# Designing a minibinder against an Actinomycetes Nudix hydrolase domain-containing protein

The target is a Nudix hydrolase domain-containing protein from Actinomycetes.

Target sequence: MFALPEIPVSAGAILFDERGRLLVLKPTYKSGWTLPGGVMEADGETPWEACRREVAEETGIEVSTGRLACVDTRPAKKGAKLGLRFLFDCGTLSAEQVAGIRLQEYEISEHRFVSVPGALELLRPPVRRRVKKALKSDSCVYLENGRRVSGVTR

Starting binder sequence: GEKATYTFSANGFEIEIEAEVELVTEDKAKKYAKGLIENLAKNGITSESEIEVMPIEDPDELSVIVTTPDGKQYDVSVMLINGEPKAQAFEADN

Structure prediction before any mutation:
């Protein structure tokens, strides 16, 4: 008899304004900038459902479509479990959606639309690596610790 | 591509940077190492920490994982802005 693995999963969203600027969020509880998103709940929620829920909770934005741009891993380290990260490219927000953003102030102190190069400078390195590769590919990229894996073809 | 490993030592640190020669020259690697070591010193991180330098895939950035003796981890990056290294360090939240 073997135990099933317990692997935390999170999902995040790439969202642009009409000028092609990337939405980044500043969490209240840690340094640095990140994408909208968060941990998948353990009640049967799927990664896409988690993406949509977290975007809505954090920003008030209702996304209906997205392209799976990236699946990444975070390797197990001392005291931490292997994790999976799903990244969805949810496309371009309308000006009305942008104007209607309402942050979940308990967890998010600020939002910003930043040029892609500027966003990459702001994002934490693992998120930066995912976003760089996700934006350079038309298909879903498989990554480990934000890096391409030899032998996994496109 | 032809790969090289560039080694730099300063302030008790030994930094090895692996890259394809066509992506990163020795001079560029030296700038990355300088920026990294300066950032580590600024944040009070000593050579007792384990420093894992990721092989360079993107010639515009060096990515590093630092593990201190107490087990804390930091995501550190060094980018060249107008030819000068700019380093950032964030405690990893996993």
């Amino acid at each position: 008899m073997f135990a099933l693995p317990e692997i935390p999963v999170s999902a995040g969203a790439i969202l642009f304004d009409e000028r092609g600027r990337l939405l980044v969020l500043k969490p209240t509880y840690k340094s640095g900038w990140t994408l909208p998103g968060g941990v998948m709940e353990a009640d049967g929620e799927t990664p896409w459902e988690a993406c949509r829920r977290e975007v809505a909770e954090e920003t008030g934005i209702e996304v209906s479509t997205g392209r799976l741009a990236c699946v990444d891993t975070r390797p197990a380290k001392k005291g931490a479990k292997l994790g999976l990260r799903f990244l969805f490219d949810c496309g371009t927000l309308s000006a009305e959606q942008v104007a209607g953003i309402r942050l979940q102030e308990y967890e998010i102190s600020e939002h910003r639309f930043v040029s892609v190069p500027g966003a990459l400078e702001l994002l934490r390195p693992p998120v930066r690596r995912r976003v760089k590769k996700a934006l350079k590919s038309d298909s879903c990229v498989y990554l480990e610790n934000g890096r391409r894996v030899s032998g996994v073809t496109r | 591509g032809e790969k090289a490993t560039y080694t730099f030592s300063a302030n008790g640190f030994e930094i090895e940077i692996e890259a394809e020669v066509e992506l990163v020259t020795e001079d560029k690697a030296k700038k990355y190492a300088k920026g990294l070591i300066e950032n580590l010193a600024k944040n009070g991180i000593t050579s007792e920490s384990e420093i894992e330098v990721m092989p360079i895939e993107d010639p515009d950035e060096l990515s590093v994982i630092v593990t201190t003796p107490d087990g804390k981890q930091y995501d550190v990056s060094v980018m060249l802005i107008n030819g000068e290294p700019k380093a950032q360090a964030f405690e990893a939240d996993n």

All structures and binding outcomes here come from computed predictions, not measurements.

## Glutamate 57 to serine, isoleucine 81 to lysine, glutamine 88 to glutamate

Binder Glu57 forms a salt bridge with target Lys133 and contacts Arg147 and Arg148. Binder Ile81 grazes target Glu121, while binder Gln88 hydrogen-bonds to target Arg128 and the Glu121 backbone. What does replacing all three do?

Prediction: The design scores below the starting binder, which remains the current lead. No reliable complex emerges. Losing the salt bridge may contribute, but no change is isolated.

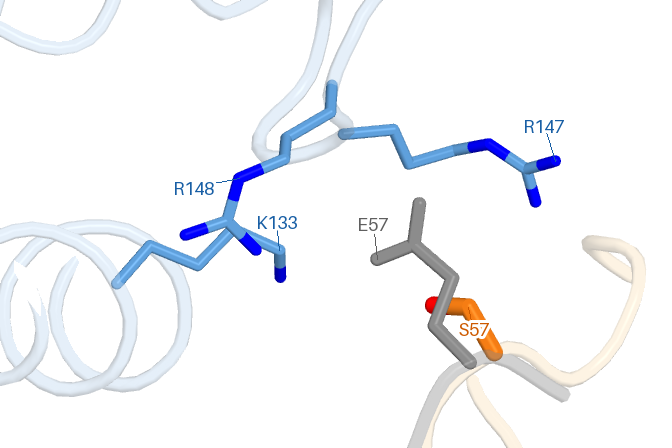
Glutamate 57 to serine near target Lys133, Arg147 and Arg148, with the old side chain gray, the new one orange and target residues blue. These views use one predicted model apiece and draw its polar contacts as dashes; the text goes by what most predictions agree on, which may be fewer bonds.

## Serine 63 to tyrosine, glutamate 91 to methionine

Binder Ser63 brushes target Arg129, and binder Glu91 hydrogen-bonds through its backbone to target Arg124. How do these strand changes fare?

Prediction: Predicted affinity decreases sharply, and both are dropped. The binder's placement becomes uncertain, so added bulk and lost negative charge are only possible causes.

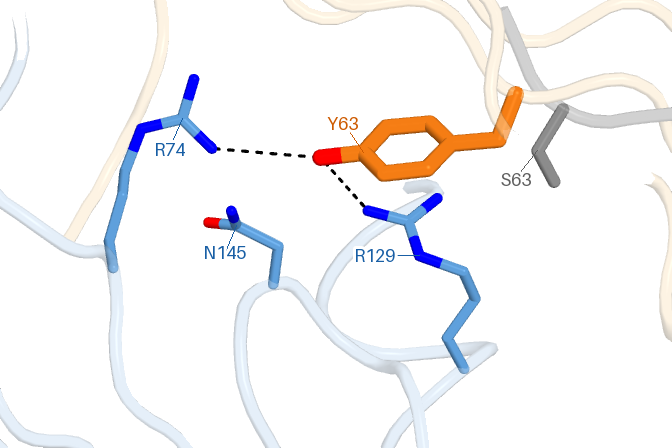
Serine 63 to tyrosine, with target Arg74, Arg129 and Asn145.

## Aspartate 93 to glutamine

In the binder's tail, Asp93 forms a salt bridge with target Lys30. What happens with a neutral amide here?

Prediction: The change is predicted to be damaging and is discarded. Binder Gln93 rests against target Arg124 and bonds through its backbone to target Arg74, which apparently does not make up for the lost charge pair.

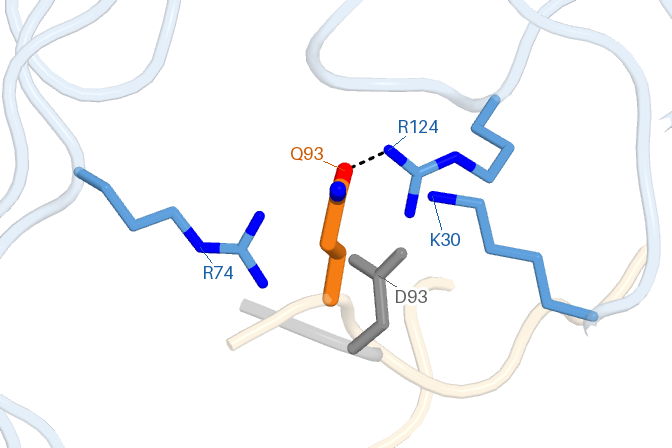
Aspartate 93 to glutamine, with target Lys30, Arg74 and Arg124.

## Serine 63 to tyrosine, glutamate 91 to tyrosine, alanine 92 to aspartate

Binder Ser63 and Ala92 lightly touch target Arg129 and Arg124, respectively, and the binder's Glu91 backbone bonds to that same Arg124. What follows from adding rings and relocating a negative charge?

Prediction: The design scores below the current lead and is set aside. Binder Tyr63 hydrogen-bonds to target Arg74 and lies against Pro125 and Arg129, while binder Tyr91 keeps the backbone bond. However, binder Asp75 loses contact with target Pro125 and Pro126, and binder Met54 with target Arg147. The new contacts may come at the expense of more useful ones.

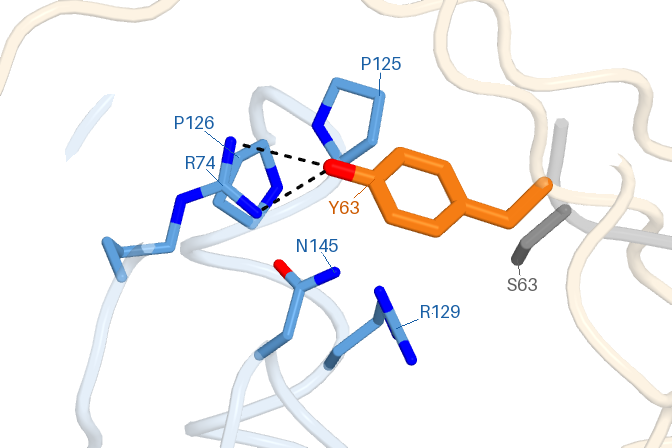
Serine 63 to tyrosine, with target Arg74, Pro125, Pro126 and Arg129.

## Methionine 54 to leucine, glutamine 73 to asparagine

The binder's loop residue Met54 lies against target Arg129 and Arg147, and its strand residue Gln73 against target Lys77. How do shorter side chains of similar chemistry compare?

Prediction: Predicted affinity increases, and this becomes the current lead. Binder Leu54 retains target Arg147, while binder Asn73 retains target Lys77 and adds a hydrogen bond to the Lys78 backbone. Binder Ile65 and Pro69 also engage that target loop. A closer fit there may explain the gain, though neither change is tested alone.

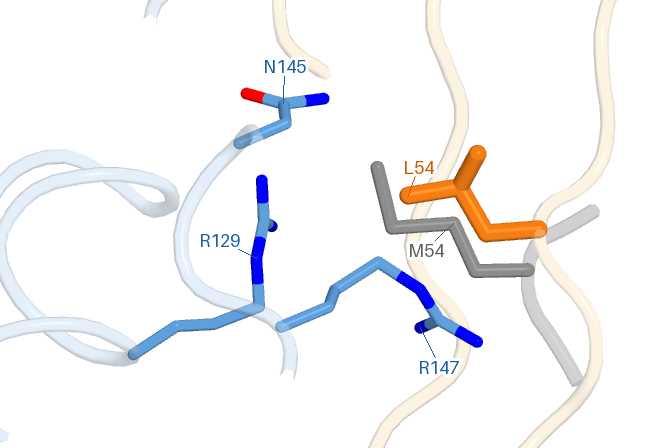
Methionine 54 to leucine, with target Arg129, Asn145 and Arg147.

## Serine 63 to lysine, glycine 71 to lysine, asparagine 73 to glutamine

Binder Ser63 now hydrogen-bonds to target Arg129. Binder Gly71 skims target Lys78 and Gly79, and binder Asn73 holds target Lys77 and Lys78. What do two lysines and a restored glutamine do?

Prediction: The design is predicted to bind far more weakly and is not kept. It has no dependable binding arrangement. Repulsion from the target's positive charges is plausible, as is loss of the asparagine's hydrogen bond.

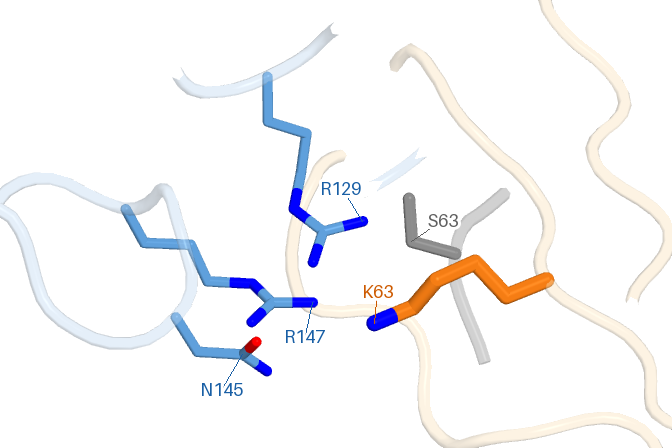
Serine 63 to lysine, with target Arg129, Asn145 and Arg147.

## Isoleucine 65 to alanine

On a binder strand, Ile65 presses against target Lys77. What is the effect of trimming it to a methyl group?

Prediction: The change is predicted to be tolerated, scoring about the same, and is not adopted. Binder Ala65 hardly reaches target Lys77, suggesting that the isoleucine's packing contributes little.

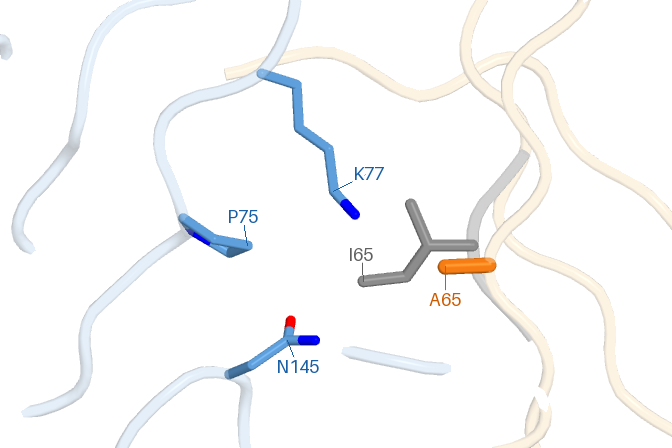
Isoleucine 65 to alanine, with target Pro75, Lys77 and Asn145.

## Asparagine 94 to glutamine

The binder's terminal Asn94 grazes target Gly79 and Ala80. Does lengthening it matter?

Prediction: Predicted affinity is essentially unchanged, and the current lead stays. Binder Gln94 makes a backbone hydrogen bond to target Arg85, perhaps worth little because chain ends tend to be mobile.

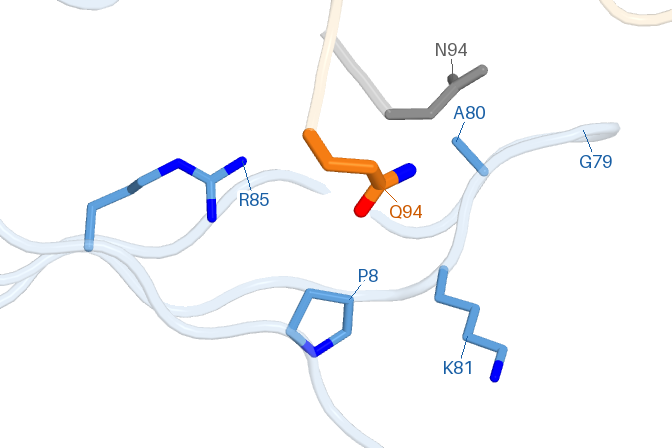
Asparagine 94 to glutamine, with target Gly79, Ala80 and Arg85.

## Proline 69 to serine, asparagine 94 to serine

In a binder loop, Pro69 bonds through its backbone to target Lys78, while binder Asn94 brushes target Gly79 and Ala80. How do serines compare?

Prediction: The design scores about level with the current lead, which stands. Binder Ser69 preserves the bond, and Ser94 has no lasting target contact. The backbone interaction apparently does not need proline's ring.

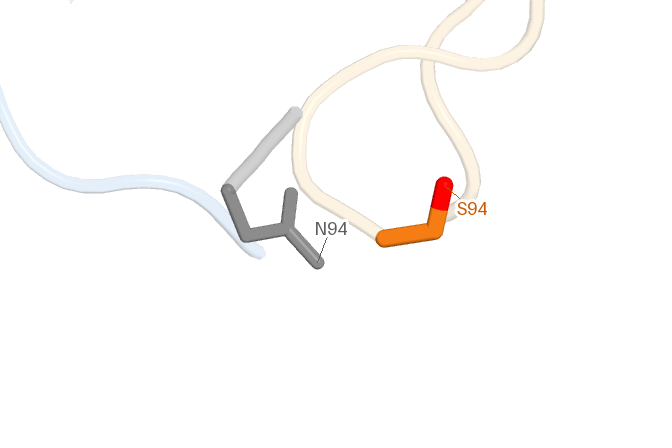
Asparagine 94 to serine, with the old binder overlaid on the new pose and no target residue close enough to draw.

## Glutamate 91 to aspartate

Binder Glu91 uses its backbone to bond to target Arg124. What happens when the side chain shortens but keeps its charge?

Prediction: Predicted affinity decreases, so glutamate stays. The backbone bond survives, but binder Phe90 loses target Ser31 and Gly32, and binder Asp93 loses its salt bridge to target Lys30. Aspartate generally suits strands less well and may shift these neighbors.

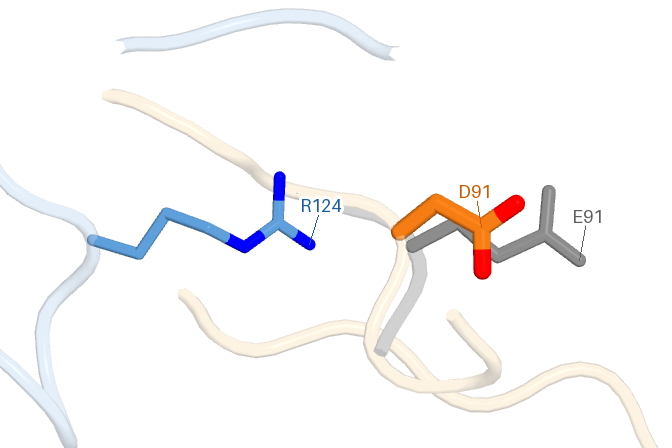
Glutamate 91 to aspartate, with target Arg124.

## Serine 63 to asparagine

The hydroxyl-bearing binder Ser63 hydrogen-bonds to target Arg129. How does a somewhat larger polar residue fare?

Prediction: The change is predicted to be advantageous and enters the current lead. Binder Asn63 both bonds to and packs against target Arg129, and binder Glu57 regains a hydrogen bond to the target's Arg148 backbone. The amide probably fills the space better without crowding it.

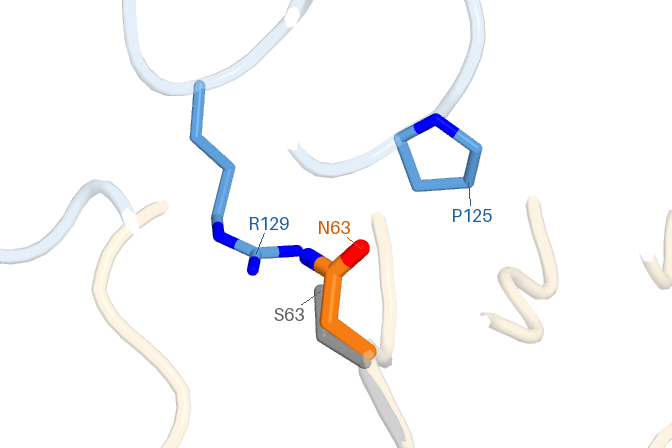
Serine 63 to asparagine, with target Pro125 and Arg129.

## Asparagine 43 to histidine, glutamate 57 to valine, threonine 67 to glutamate

The binder's helical Asn43 has no persistent target contact. Its Glu57 pairs with target Lys133 and contacts Arg147 and Arg148, and its Thr67 skims target Lys77 and Lys78. What is the combined effect?

Prediction: The design scores far below the current lead and is dropped. The complex cannot be modelled reliably. Valine cannot form a salt bridge, making it a likely contributor, although the other changes may matter too.

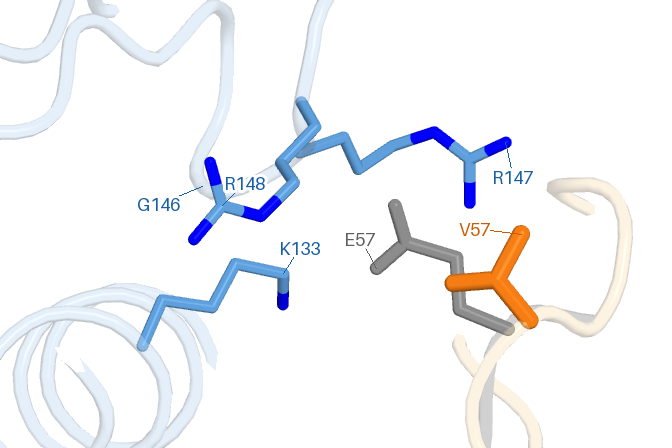
Glutamate 57 to valine, with target Lys133, Arg147 and Arg148.

## Isoleucine 65 to serine, glutamate 84 to lysine, asparagine 94 to glutamine

Binder Ile65 rests on target Lys77, binder Glu84 has no regular target partner, and binder Asn94 now just reaches target Arg85. Where does this combination land?

Prediction: It is predicted to bind more tightly and becomes the current lead. The binder's Gln94 backbone bonds to target Arg85, and binder Pro55 gains packing against target Arg147. Binder Ser65 only brushes the target, and Lys84 makes no sustained contact. Glutamine 94 alone made little difference earlier, so the contacts do not clearly explain the gain.

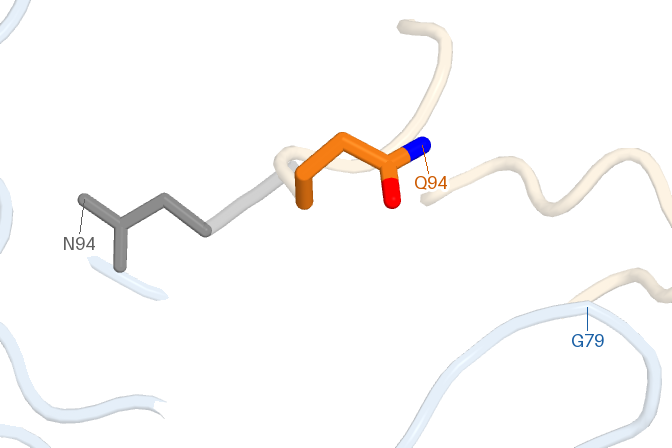
Asparagine 94 to glutamine near target Gly79, with the old binder overlaid on the new pose.

## Glutamate 57 to tryptophan, methionine 79 to tryptophan

Binder Glu57 now forms salt bridges with target Lys133 and Arg147, and binder Met79 lies against target Arg128. What do large aromatic rings do here?

Prediction: The pair is predicted to be severely damaging and is discarded. No trustworthy placement is found. Lost charge pairing, crowding or both could be responsible.

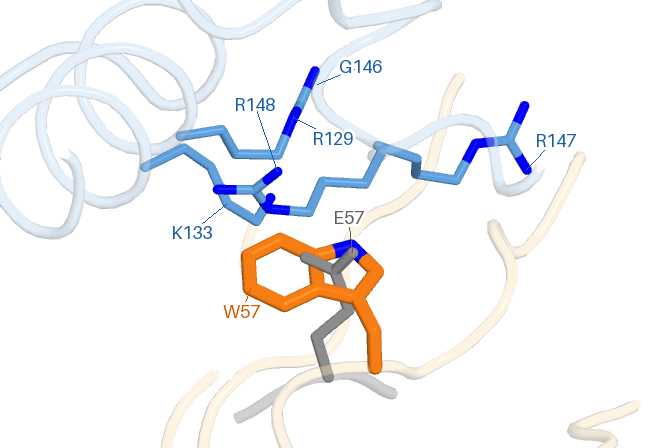
Glutamate 57 to tryptophan, with target Arg129, Lys133, Arg147 and Arg148.

## Glutamate 61 to proline, aspartate 93 to asparagine

The binder's strand residue Glu61 forms salt bridges with target Arg128 and Lys132, and its Asp93 pairs with target Lys30. How do uncharged replacements fare?

Prediction: Predicted affinity decreases greatly, and neither is kept. Binder Pro61 scarcely meets target Arg128, binder Met79 loses its packing there, and binder Asn93 has no stable partner. The missing salt bridges probably matter, and proline may also distort the strand.

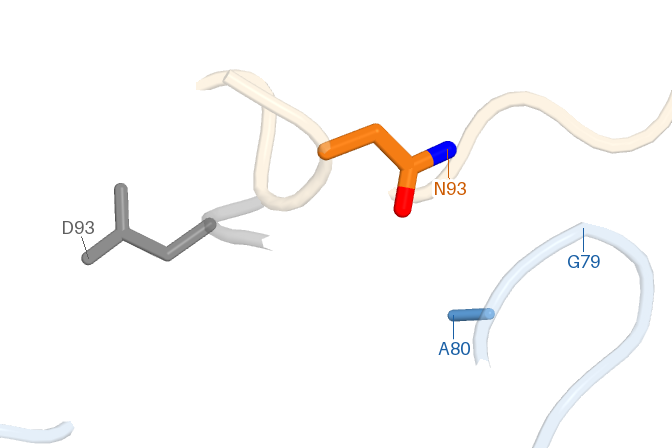
Aspartate 93 to asparagine near target Gly79 and Ala80, with the old binder overlaid on the new pose.

## Alanine 92 to glutamine, aspartate 93 to asparagine

Binder Ala92 lightly touches target Arg74 and Arg124, while binder Asp93 pairs with target Lys30. What results from adjacent amides in the tail?

Prediction: The design is predicted to bind more weakly, so the current lead stays. Binder Gln92 and Asn93 make only glancing contacts, and binder Gln94 settles against target Lys30. As with glutamine at position 93, neutral contacts seem a poor substitute for the salt bridge.

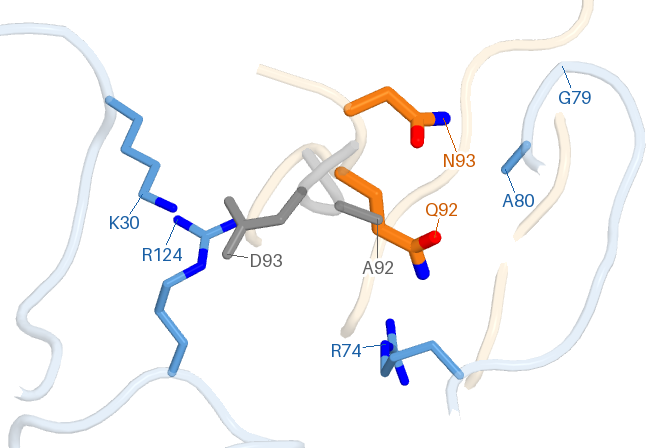
Aspartate 93 to asparagine and alanine 92 to glutamine, with target Lys30, Arg74, Gly79, Ala80 and Arg124.

## Glutamate 57 to tyrosine, asparagine 63 to tryptophan

Binder Glu57 pairs with target Lys133 and Arg147, and binder Asn63 bonds to target Arg129. How do aromatic side chains compare beside these basic residues?

Prediction: The design scores far below the current lead and is not retained. Its binding geometry is uncertain. Rings can stack on arginine, but here they probably cost more in lost salt bridges and added bulk.

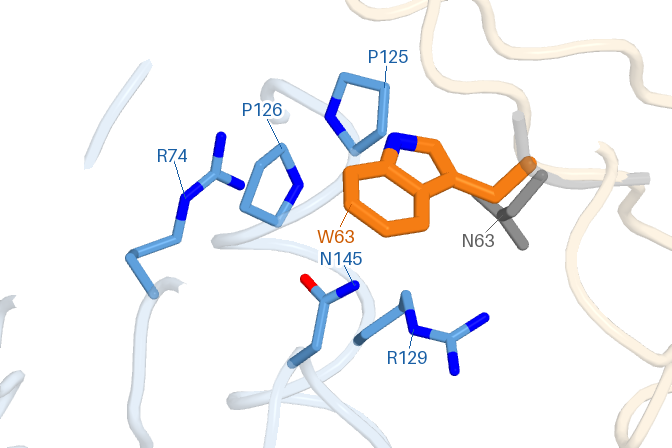
Asparagine 63 to tryptophan, with target Arg74, Pro125, Pro126 and Arg129.

## Isoleucine 81 to threonine

On a binder strand, Ile81 grazes target Glu121. What does a smaller, polar side chain do?

Prediction: Predicted affinity holds about steady, and the change is not carried forward. Binder Thr81 has no consistent target contact, suggesting that this position is peripheral.

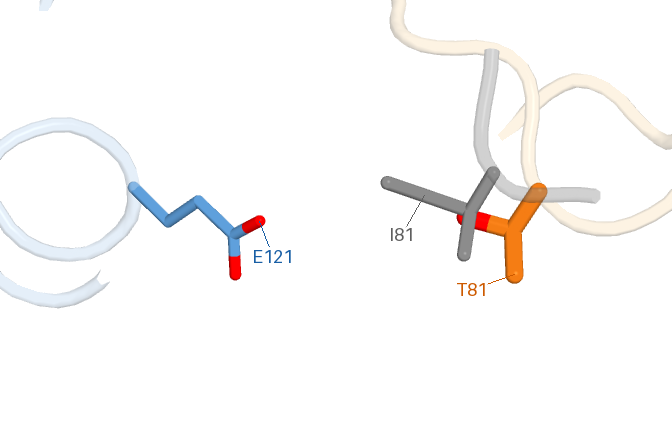
Isoleucine 81 to threonine, with target Glu121.

## The final design and what the predictions favor

The best design scores far above the start and has a confidently predicted interface. It carries methionine 54 to leucine, serine 63 to asparagine, isoleucine 65 to serine, glutamine 73 to asparagine, glutamate 84 to lysine and asparagine 94 to glutamine.

Final binder sequence: GEKATYTFSANGFEIEIEAEVELVTEDKAKKYAKGLIENLAKNGITSESEIEVLPIEDPDELNVSVTTPDGKNYDVSVMLINGKPKAQAFEADQ

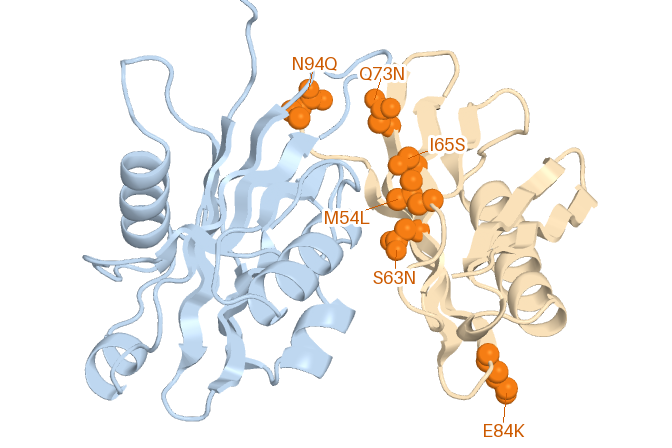
The final complex, with the target pale blue, the binder pale orange and side chains that differ from the start as orange spheres.

The target site is rich in lysine and arginine, and the predictions favor acidic binder residues placed to meet them: Glu57 for target Lys133 and Arg147, Glu61 for target Arg128 and Lys132, and Asp93 for target Lys30. Of these, only Asp93 is changed alone. Binder Glu52, Asp58 and Asp75 form further modelled salt bridges, and binder Phe90 lies against target Ser31, Gly32, Arg124 and Pro125, but these positions are untested.

The predictions also favor compact amides on the binder's strands: Asn63 against target Arg129 and, introduced together with Leu54, Asn73 against the target's Lys77 and Lys78. Glutamate is preferred to aspartate at binder position 91, even though its contact is through the backbone. Binder positions 65, 69, 81 and 94 tolerate the replacements tried.

The designs to avoid, by these predictions, are those that remove the binder's charge at 57, 61 or 93, or put an aromatic ring or lysine at 63, though most of that evidence comes from combined changes.